The target was an importin N-terminal domain-containing protein from rosids.

Target sequence: MLLELFSFINTRYYGDILRGLFPLFGESEPDDAVRDNAAGAVARMIMAHPPSVPLNQVLPVFLKALPLKEDREESMAVYSCVSTLVLSSNQQILALVPELINLFAQVVVSPVETPEVKAQVGRAFSHLISLYGHQMQPLLSNLSPAHASALAAFAPKS

Starting binder: MPMTEEEFEAELERIHREFAEERGIELKEPGSLSGFIRDLKSSPEARAGFREYLLKLVDKVIEFAQSQAAAQ

Structure prediction before any mutation:
Amino acid sequence: MLLELFSFINTRYYGDILRGLFPLFGESEPDDAVRDNAAGAVARMIMAHPPSVPLNQVLPVFLKALPLKEDREESMAVYSCVSTLVLSSNQQILALVPELINLFAQVVVSPVETPEVKAQVGRAFSHLISLYGHQMQPLLSNLSPAHASALAAFAPKS
Amino acid sequence: MPMTEEEFEAELERIHREFAEERGIELKEPGSLSGFIRDLKSSPEARAGFREYLLKLVDKVIEFAQSQAAAQ
Repeated sequence: MLLELFSFINTRYYGDILRGLFPLFGESEPDDAVRDNAAGAVARMIMAHPPSVPLNQVLPVFLKALPLKEDREESMAVYSCVSTLVLSSNQQILALVPELINLFAQVVVSPVETPEVKAQVGRAFSHLISLYGHQMQPLLSNLSPAHASALAAFAPKS
Repeated sequence: MPMTEEEFEAELERIHREFAEERGIELKEPGSLSGFIRDLKSSPEARAGFREYLLKLVDKVIEFAQSQAAAQ
């Protein structure tokens, strides 16, 4: 049960918005731009008030809808949200490290994402390396050589 | 002077109705935020403005929540 006064006030309206947005993340949504816009909305809700979003339920669906496909106006909001959760060691997102590594590889090799977005993702990747080190080797080994090489550029140098 | 919940819900309904009227969209699910989203997503006339609408909706909910927290 949510016990924070502020989380209770927000949770009702956030819950209603999420009920409308969740169908847009599925494979049945034919419009990639609509899916991207739903991801941007969820990212903004998380960043404004994380306790009002049930992250354990939301993050798997949210990450599966990424990388963004068409509407790059959502990129900074979405990838800054993911990066901030990782950099703050949010426990719910850290349960999804394999998904994060696959996402980060796709973002850093993207021909359409900006250097600023790639740097955001790179900082999050570097943080994961700092947290887990050798435990990430199986995940890194499963990446294509191109993906692994691109991510390696963001690994801590020391 | 924090906005009451009744005033906030009227503001959301006004935003949704004005967006729909501007585009000739039929409102089928009034009275819930998920209903507003479904109404607009189901209409091709709303596609170009869908991102703008979602941002306005989310911003208003965040603004209301922040005003309630500050008042307490």

All structures and binding effects described here were computed, and none was tested experimentally.

## Step 1: position 66

Arginine in place of Gln66, on the binder's third helix, left predicted binding about equal to that of the incumbent, the best design so far. Glutamine had no steady contact and arginine only grazed target Ala48, so the edit was dropped.

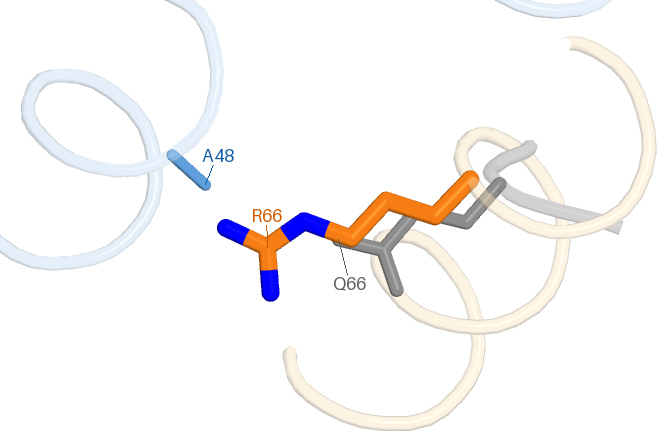
Arginine in place of Gln66 near target Ala48, with the old side chain gray, the new one orange and target residues blue. Here and below, any dashes link polar atoms that lie close in one sampled model; only those that persist from model to model count as bonds in the text.

## Step 2: position 51

Once glutamate was introduced in place of Arg51, the modeled interaction weakened sharply. This third-helix arginine had formed salt bridges with target Glu73 and Glu74, despite lying near target Arg44. Glutamate lost them and put negative charge beside target Asp71 and Glu73, probably turning attraction into repulsion.

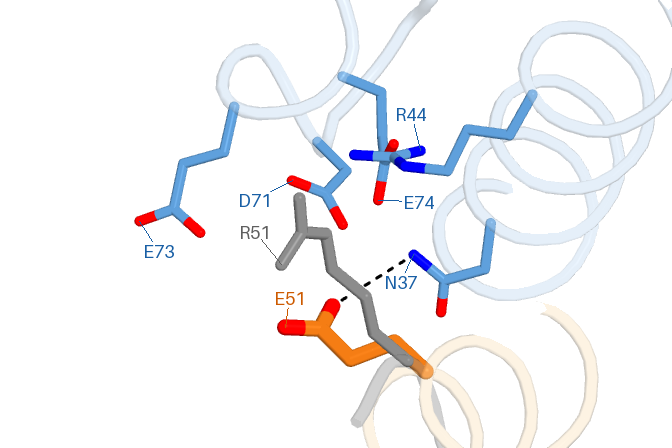
Glutamate in place of Arg51, with target Asn37, Arg44, Asp71, Glu73 and Glu74.

## Step 3: position 51 again

With tyrosine in place of Arg51, predicted association was strongly disfavored relative to the incumbent. No reliable binding arrangement emerged. Since a neutral ring also fared badly, the target's acidic patch appeared to need a positive partner. Arg51 stayed.

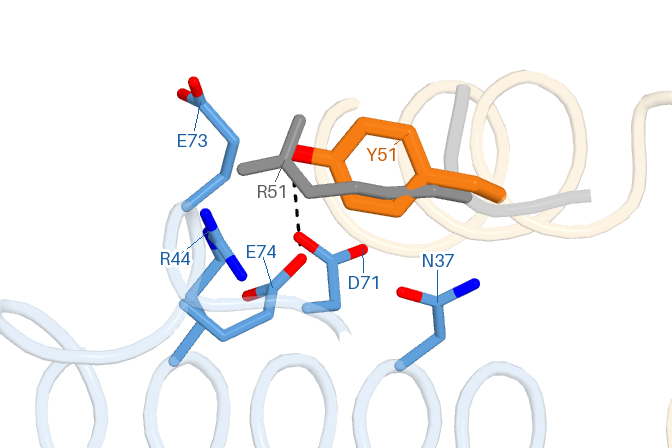
Tyrosine in place of Arg51, with target Asn37, Arg44, Asp71, Glu73 and Glu74.

## Step 4: position 54

Carrying tryptophan in place of Leu54, the binder was predicted to bind worse. The third-helix leucine had rested against target Leu21 and Asn37. Tryptophan kept Leu21 and reached Ile17 and Ala41 but lost Asn37, while binder Glu9 lost its salt bridge to target Arg12. The bulky ring may have disturbed the fit, and leucine stayed.

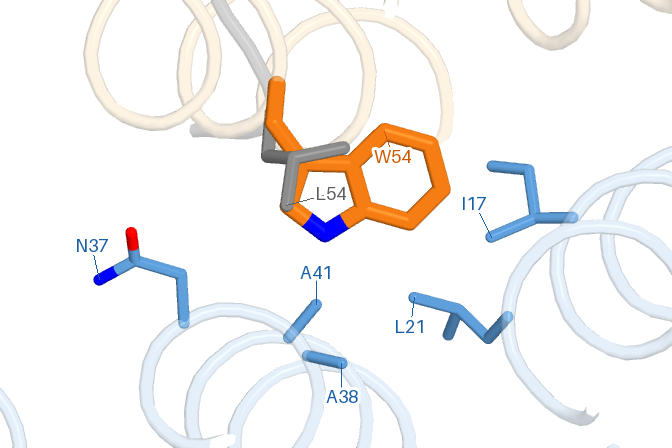
Tryptophan in place of Leu54, with target Ile17, Leu21, Asn37, Ala38 and Ala41.

## Step 5: positions 8, 57 and 63

Leucine in place of Phe8, arginine in place of Leu57 and arginine in place of Glu63 seemed to hurt predicted binding badly and were discarded. The complex could not be modeled reliably. Phe8 had touched target Tyr13, Leu57 had touched Ile17, and Glu63 had no steady partner. A charge against greasy Ile17 was a plausible but unisolated cause.

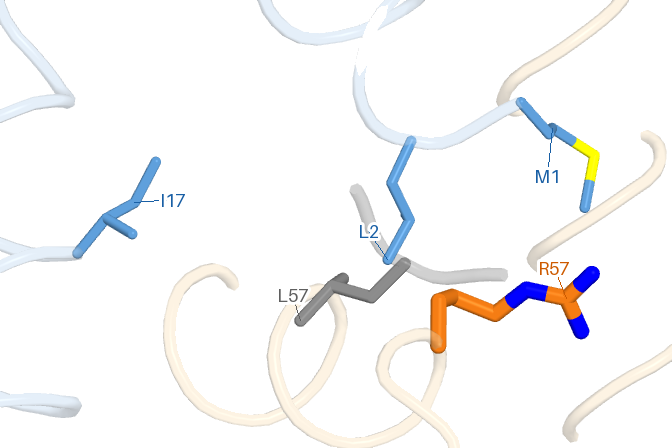
Arginine in place of Leu57, with target Met1, Leu2 and Ile17.

## Step 6: positions 33, 57 and 69

Proline in place of Leu33, methionine in place of Leu57 and glutamate in place of Ala69 improved predicted binding, making a new incumbent. On the second helix, Pro33 kept contact with target Asp16 and Ile17 but lost Tyr13 and the backbone hydrogen bond to Asp16. Met57 met target Tyr13 instead of Ile17, and Glu69 gave up alanine's contact with target Phe6.

The binder also shifted, bringing its Leu12 and His16 onto target Tyr13 while its Glu5 and Phe8 lost contacts there. No single edit could be credited.

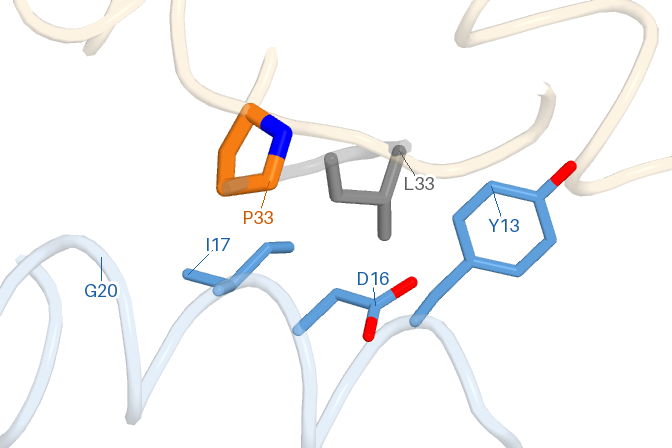
Proline in place of Leu33, with target Tyr13, Asp16, Ile17 and Gly20.

## Step 7: position 50

Once tyrosine was introduced in place of Phe50, the predicted interaction became far weaker, with no dependable docking. The third-helix phenylalanine had lain against target Leu21 and Ala41, where an added hydroxyl might have lacked room or a hydrogen-bond partner. Phenylalanine stayed.

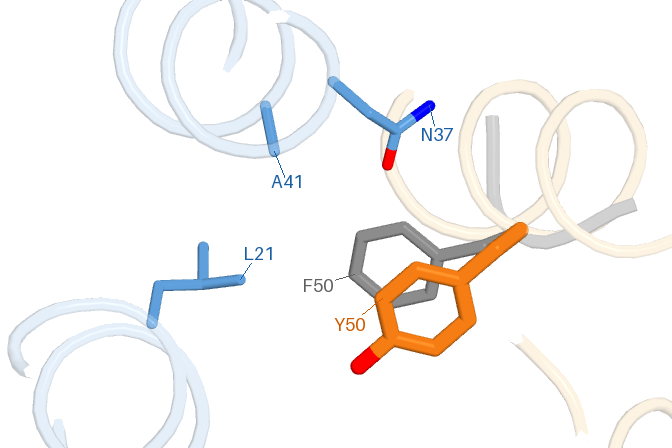
Tyrosine in place of Phe50, overlaid on the earlier pose, with target Leu21, Asn37 and Ala41.

## Step 8: positions 8, 57 and 65

With leucine in place of Phe8, leucine in place of Met57 and isoleucine in place of Ala65, predicted association was favored over the incumbent, and all were kept. Leu8 met target Tyr13, whereas phenylalanine had only brushed Thr11. Leu57 traded target Tyr13 for a faint touch on Ile17. Late in the third helix, Ile65 settled against target Asn10, Tyr14 and His49, plausibly filling space that alanine had left open, though its share of the gain was unknown.

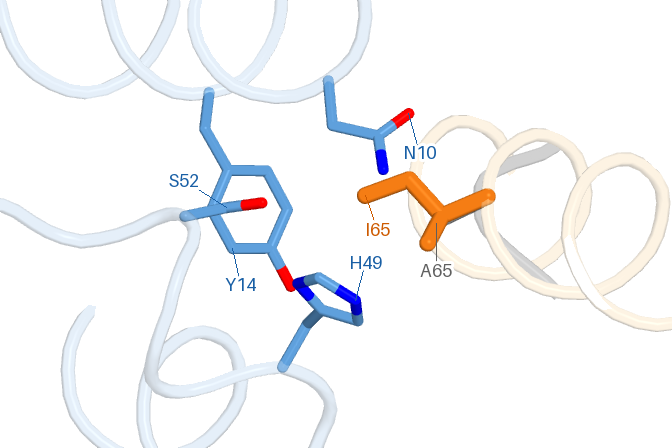
Isoleucine in place of Ala65, with the old binder overlaid on the new pose and target Asn10, Tyr14, His49 and Ser52.

## Step 9: position 23

Carrying tyrosine in place of Arg23, the binder was predicted to bind better and became the incumbent. Neither residue at this first-helix position held a steady target contact. Binder Phe50 gained target Asn37, and binder Leu57 gained target Ile17 as Pro33 lost it, but these changes did not clearly explain the result.

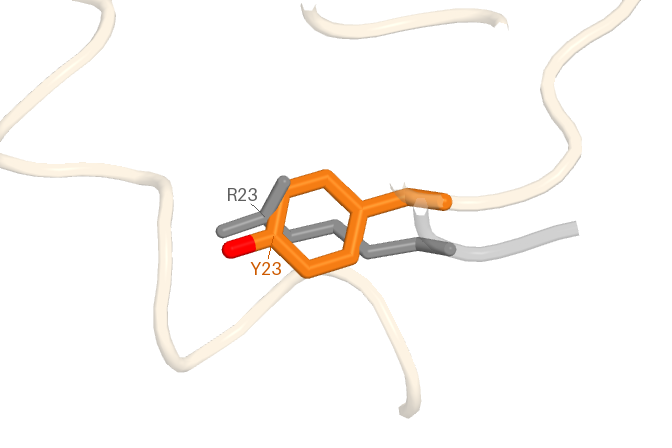
Tyrosine in place of Arg23, with no target residue close enough to draw.

## Step 10: positions 8, 57 and 69

Asparagine in place of Leu8, valine in place of Leu57 and threonine in place of Glu69 seemed to hurt predicted binding and were dropped. Polar Asn8 only skimmed target Tyr13, the shorter Val57 lost target Ile17, and Thr69 lacked the hydrogen bond that Glu69 by then made to target His49. Any of these losses could have contributed.

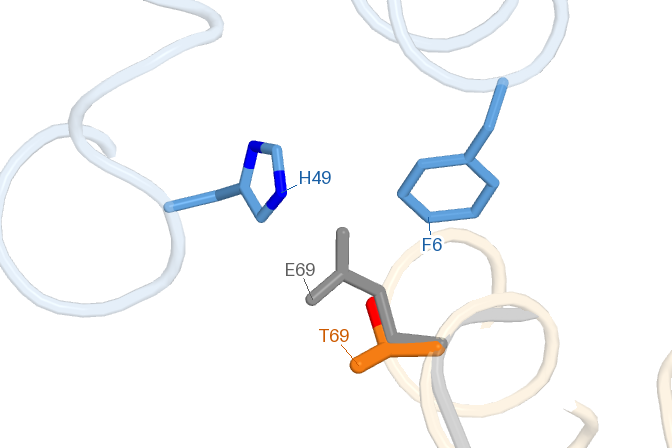
Threonine in place of Glu69, with target Phe6 and His49.

## Step 11: positions 23, 54 and 63

Arginine in place of Tyr23, isoleucine in place of Leu54 and arginine in place of Glu63 rendered the binder far less potent in the prediction. Neither arginine engaged the target steadily, though the first undid step 9. Ile54 kept target Leu21 and Ala41 but lost Asn37, perhaps because it branches closer to the backbone. The incumbent stood.

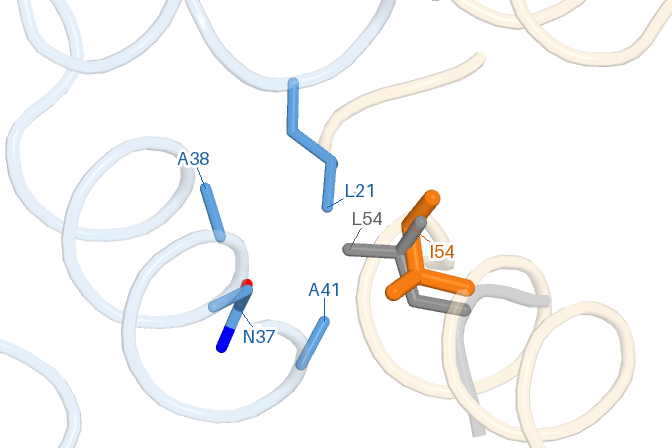
Isoleucine in place of Leu54, with target Leu21, Asn37, Ala38 and Ala41.

## Step 12: position 41

Once arginine was introduced in place of Lys41, the predicted interaction persisted largely unaltered. Both residues reached from the second helix across target Leu24 and Val34 to a salt bridge with Glu29. Either long, positive side chain apparently served, and lysine was retained.

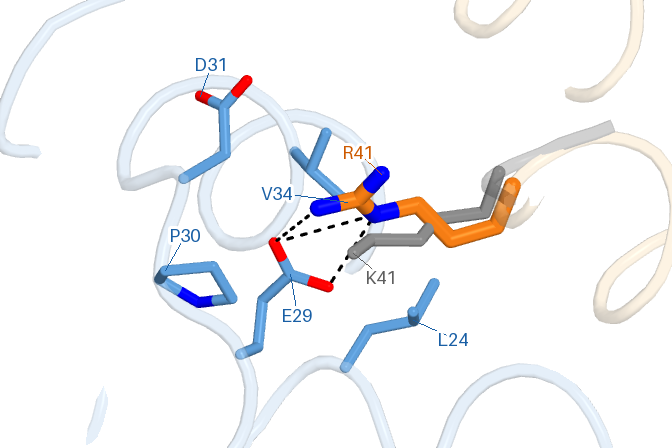
Arginine in place of Lys41, with target Leu24, Glu29, Pro30, Asp31 and Val34.

## Step 13: positions 9, 12 and 47

With threonine in place of Glu9, glutamate in place of Leu12 and methionine in place of Arg47, predicted association was heavily disfavored, and the edits were dropped. No trustworthy complex emerged. Glu9 had hydrogen-bonded to target Tyr13 and Leu12 had leaned on it, while Arg47 had paired with target Asp31, a salt bridge methionine cannot make. The effects could not be separated.

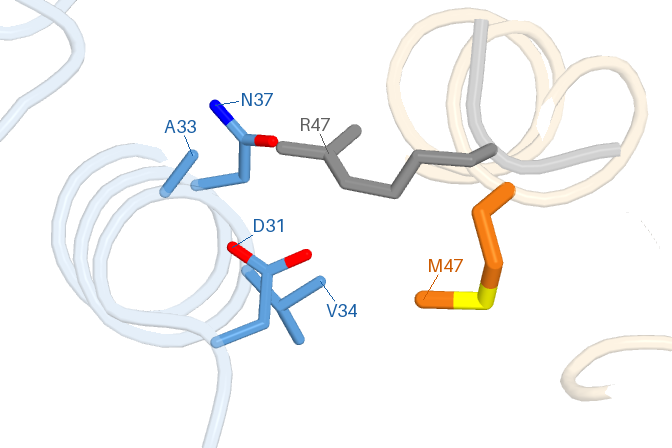
Methionine in place of Arg47, overlaid on the earlier pose, with target Asp31, Ala33, Val34 and Asn37.

## Step 14: positions 5, 34 and 54

Carrying tryptophan in place of Glu5, threonine in place of Ser34 and alanine in place of Leu54, the binder was predicted to bind far worse, and its placement was uncertain. Glu5 had bonded to target Arg12 and Tyr13, and Ser34 to target Asp16. Lost charge, crowding from threonine's methyl or a gap beside target Leu21 could each have mattered. None of the edits was kept.

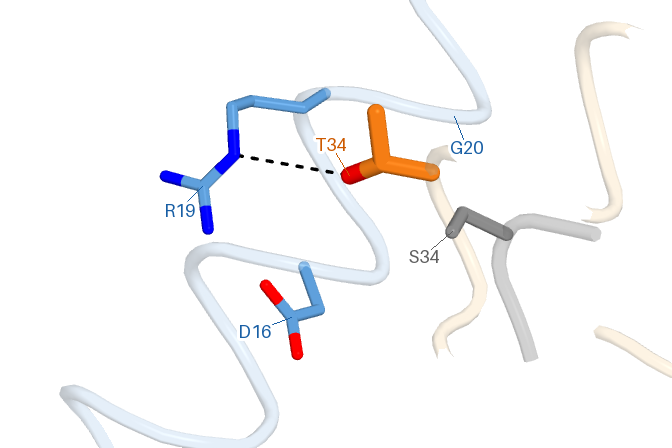
Threonine in place of Ser34, with target Asp16, Arg19 and Gly20.

## Step 15: positions 8, 57 and 69

Arginine in place of Leu8, phenylalanine in place of Leu57 and aspartate in place of Glu69 seemed very harmful to predicted binding and were discarded. Arg8 exchanged nonpolar contact with target Tyr13 for a hydrogen bond to Asn10, while Phe57 still met target Ile17. Asp69, perhaps too short, lost the hydrogen bond to target His49. No edit could be singled out.

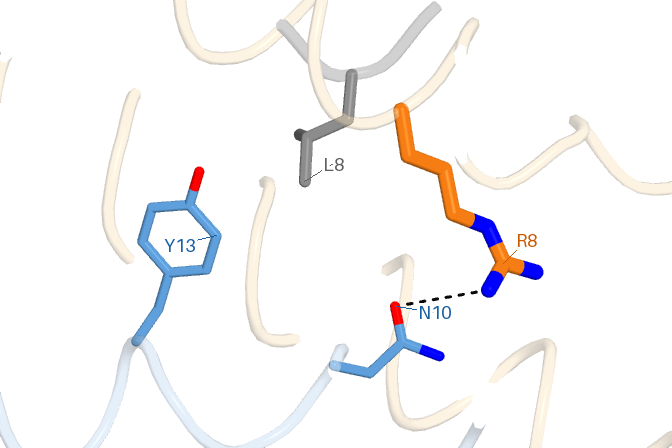
Arginine in place of Leu8, with target Asn10 and Tyr13.

## Step 16: position 5

Aspartate in place of Glu5 left the binder about equally potent in the prediction. The shorter acid kept the salt bridge to target Arg12 and the hydrogen bond to Tyr13, suggesting that this first-helix position tolerated either length. Glutamate stayed.

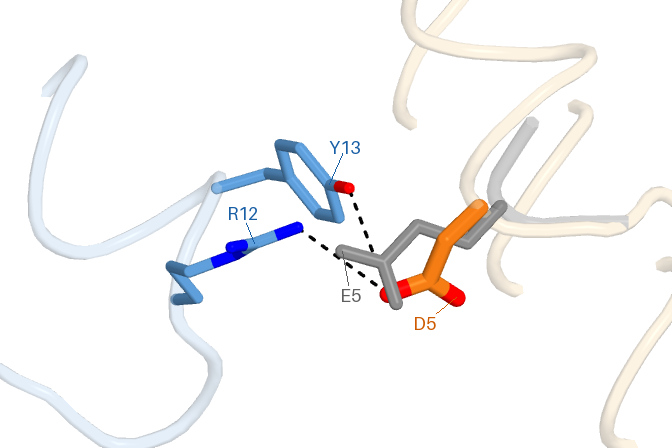
Aspartate in place of Glu5, with target Arg12 and Tyr13.

## Step 17: positions 12, 47 and 54

Once tyrosine in place of Leu12, lysine in place of Arg47 and tyrosine in place of Leu54 were introduced, the modeled interaction weakened greatly. Tyr12 only grazed target Tyr13 and Ile17, and Lys47 paired with target Glu29 instead of Asp31. Tyr54 kept target Leu21 but lost Asn37 and Ala41, possibly another poor fit for a large ring. The incumbent stood.

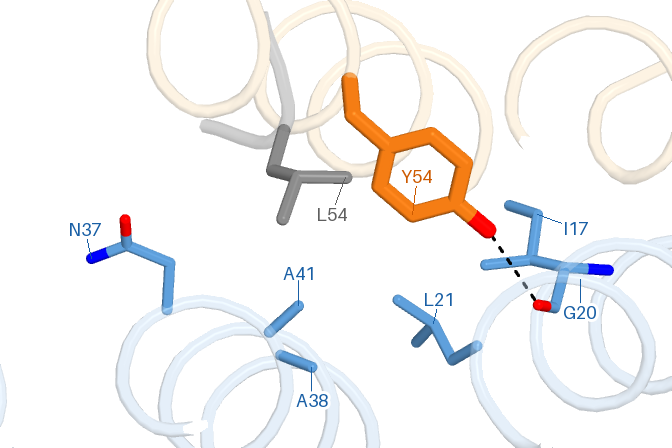
Tyrosine in place of Leu54, with target Ile17, Gly20, Leu21, Asn37, Ala38 and Ala41.

## What the predictions favored

The best design came from step 9 and was predicted to bind far better than the start, with a confidently modeled interface. It differed by Leu8, Tyr23, Pro33, Ile65 and Glu69.

Final binder: MPMTEEELEAELERIHREFAEEYGIELKEPGSPSGFIRDLKSSPEARAGFREYLLKLVDKVIEFIQSQEAAQ

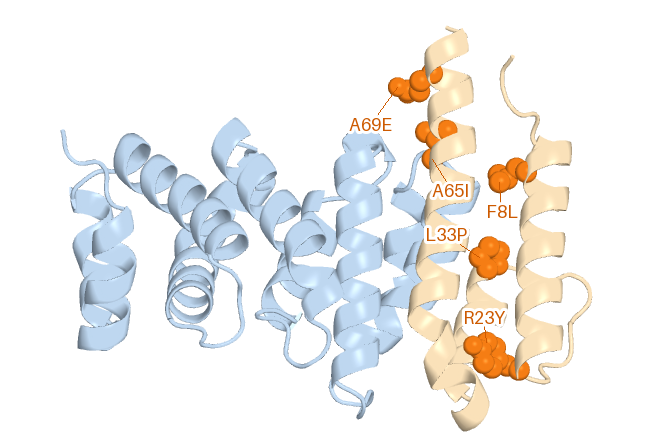
The final complex, with the target pale blue, the binder pale orange and side chains that differ from the start as orange spheres.

The predictions favored a nonpolar center, with binder Ile37, Phe50, Leu54 and Leu57 covering target Ile17, Leu21, Leu24 and Val34. Binder Leu8 and Leu12 lay against target Tyr13, and Ile65 against Tyr14 and His49, though these were varied only alongside other edits. Tyr23 helped for reasons the contacts left unclear.

Around that center, the favored designs matched charges. The clearest preference was binder Arg51 for target Glu73 and Glu74. Either lysine or arginine at binder position 41 suited target Glu29, and either acid at position 5 suited target Arg12. With less direct evidence, binder Arg47 suited target Asp31, while Glu9, Ser34 and Glu69 supplied hydrogen bonds to target Tyr13, Asp16 and His49, respectively.

The predictions argued most directly against removing the positive charge at binder position 51, adding a hydroxyl at 50 or placing tryptophan at 54. Combined edits also cautioned against other replacements for Leu54, and against polar or charged side chains at 8, 12 and 57.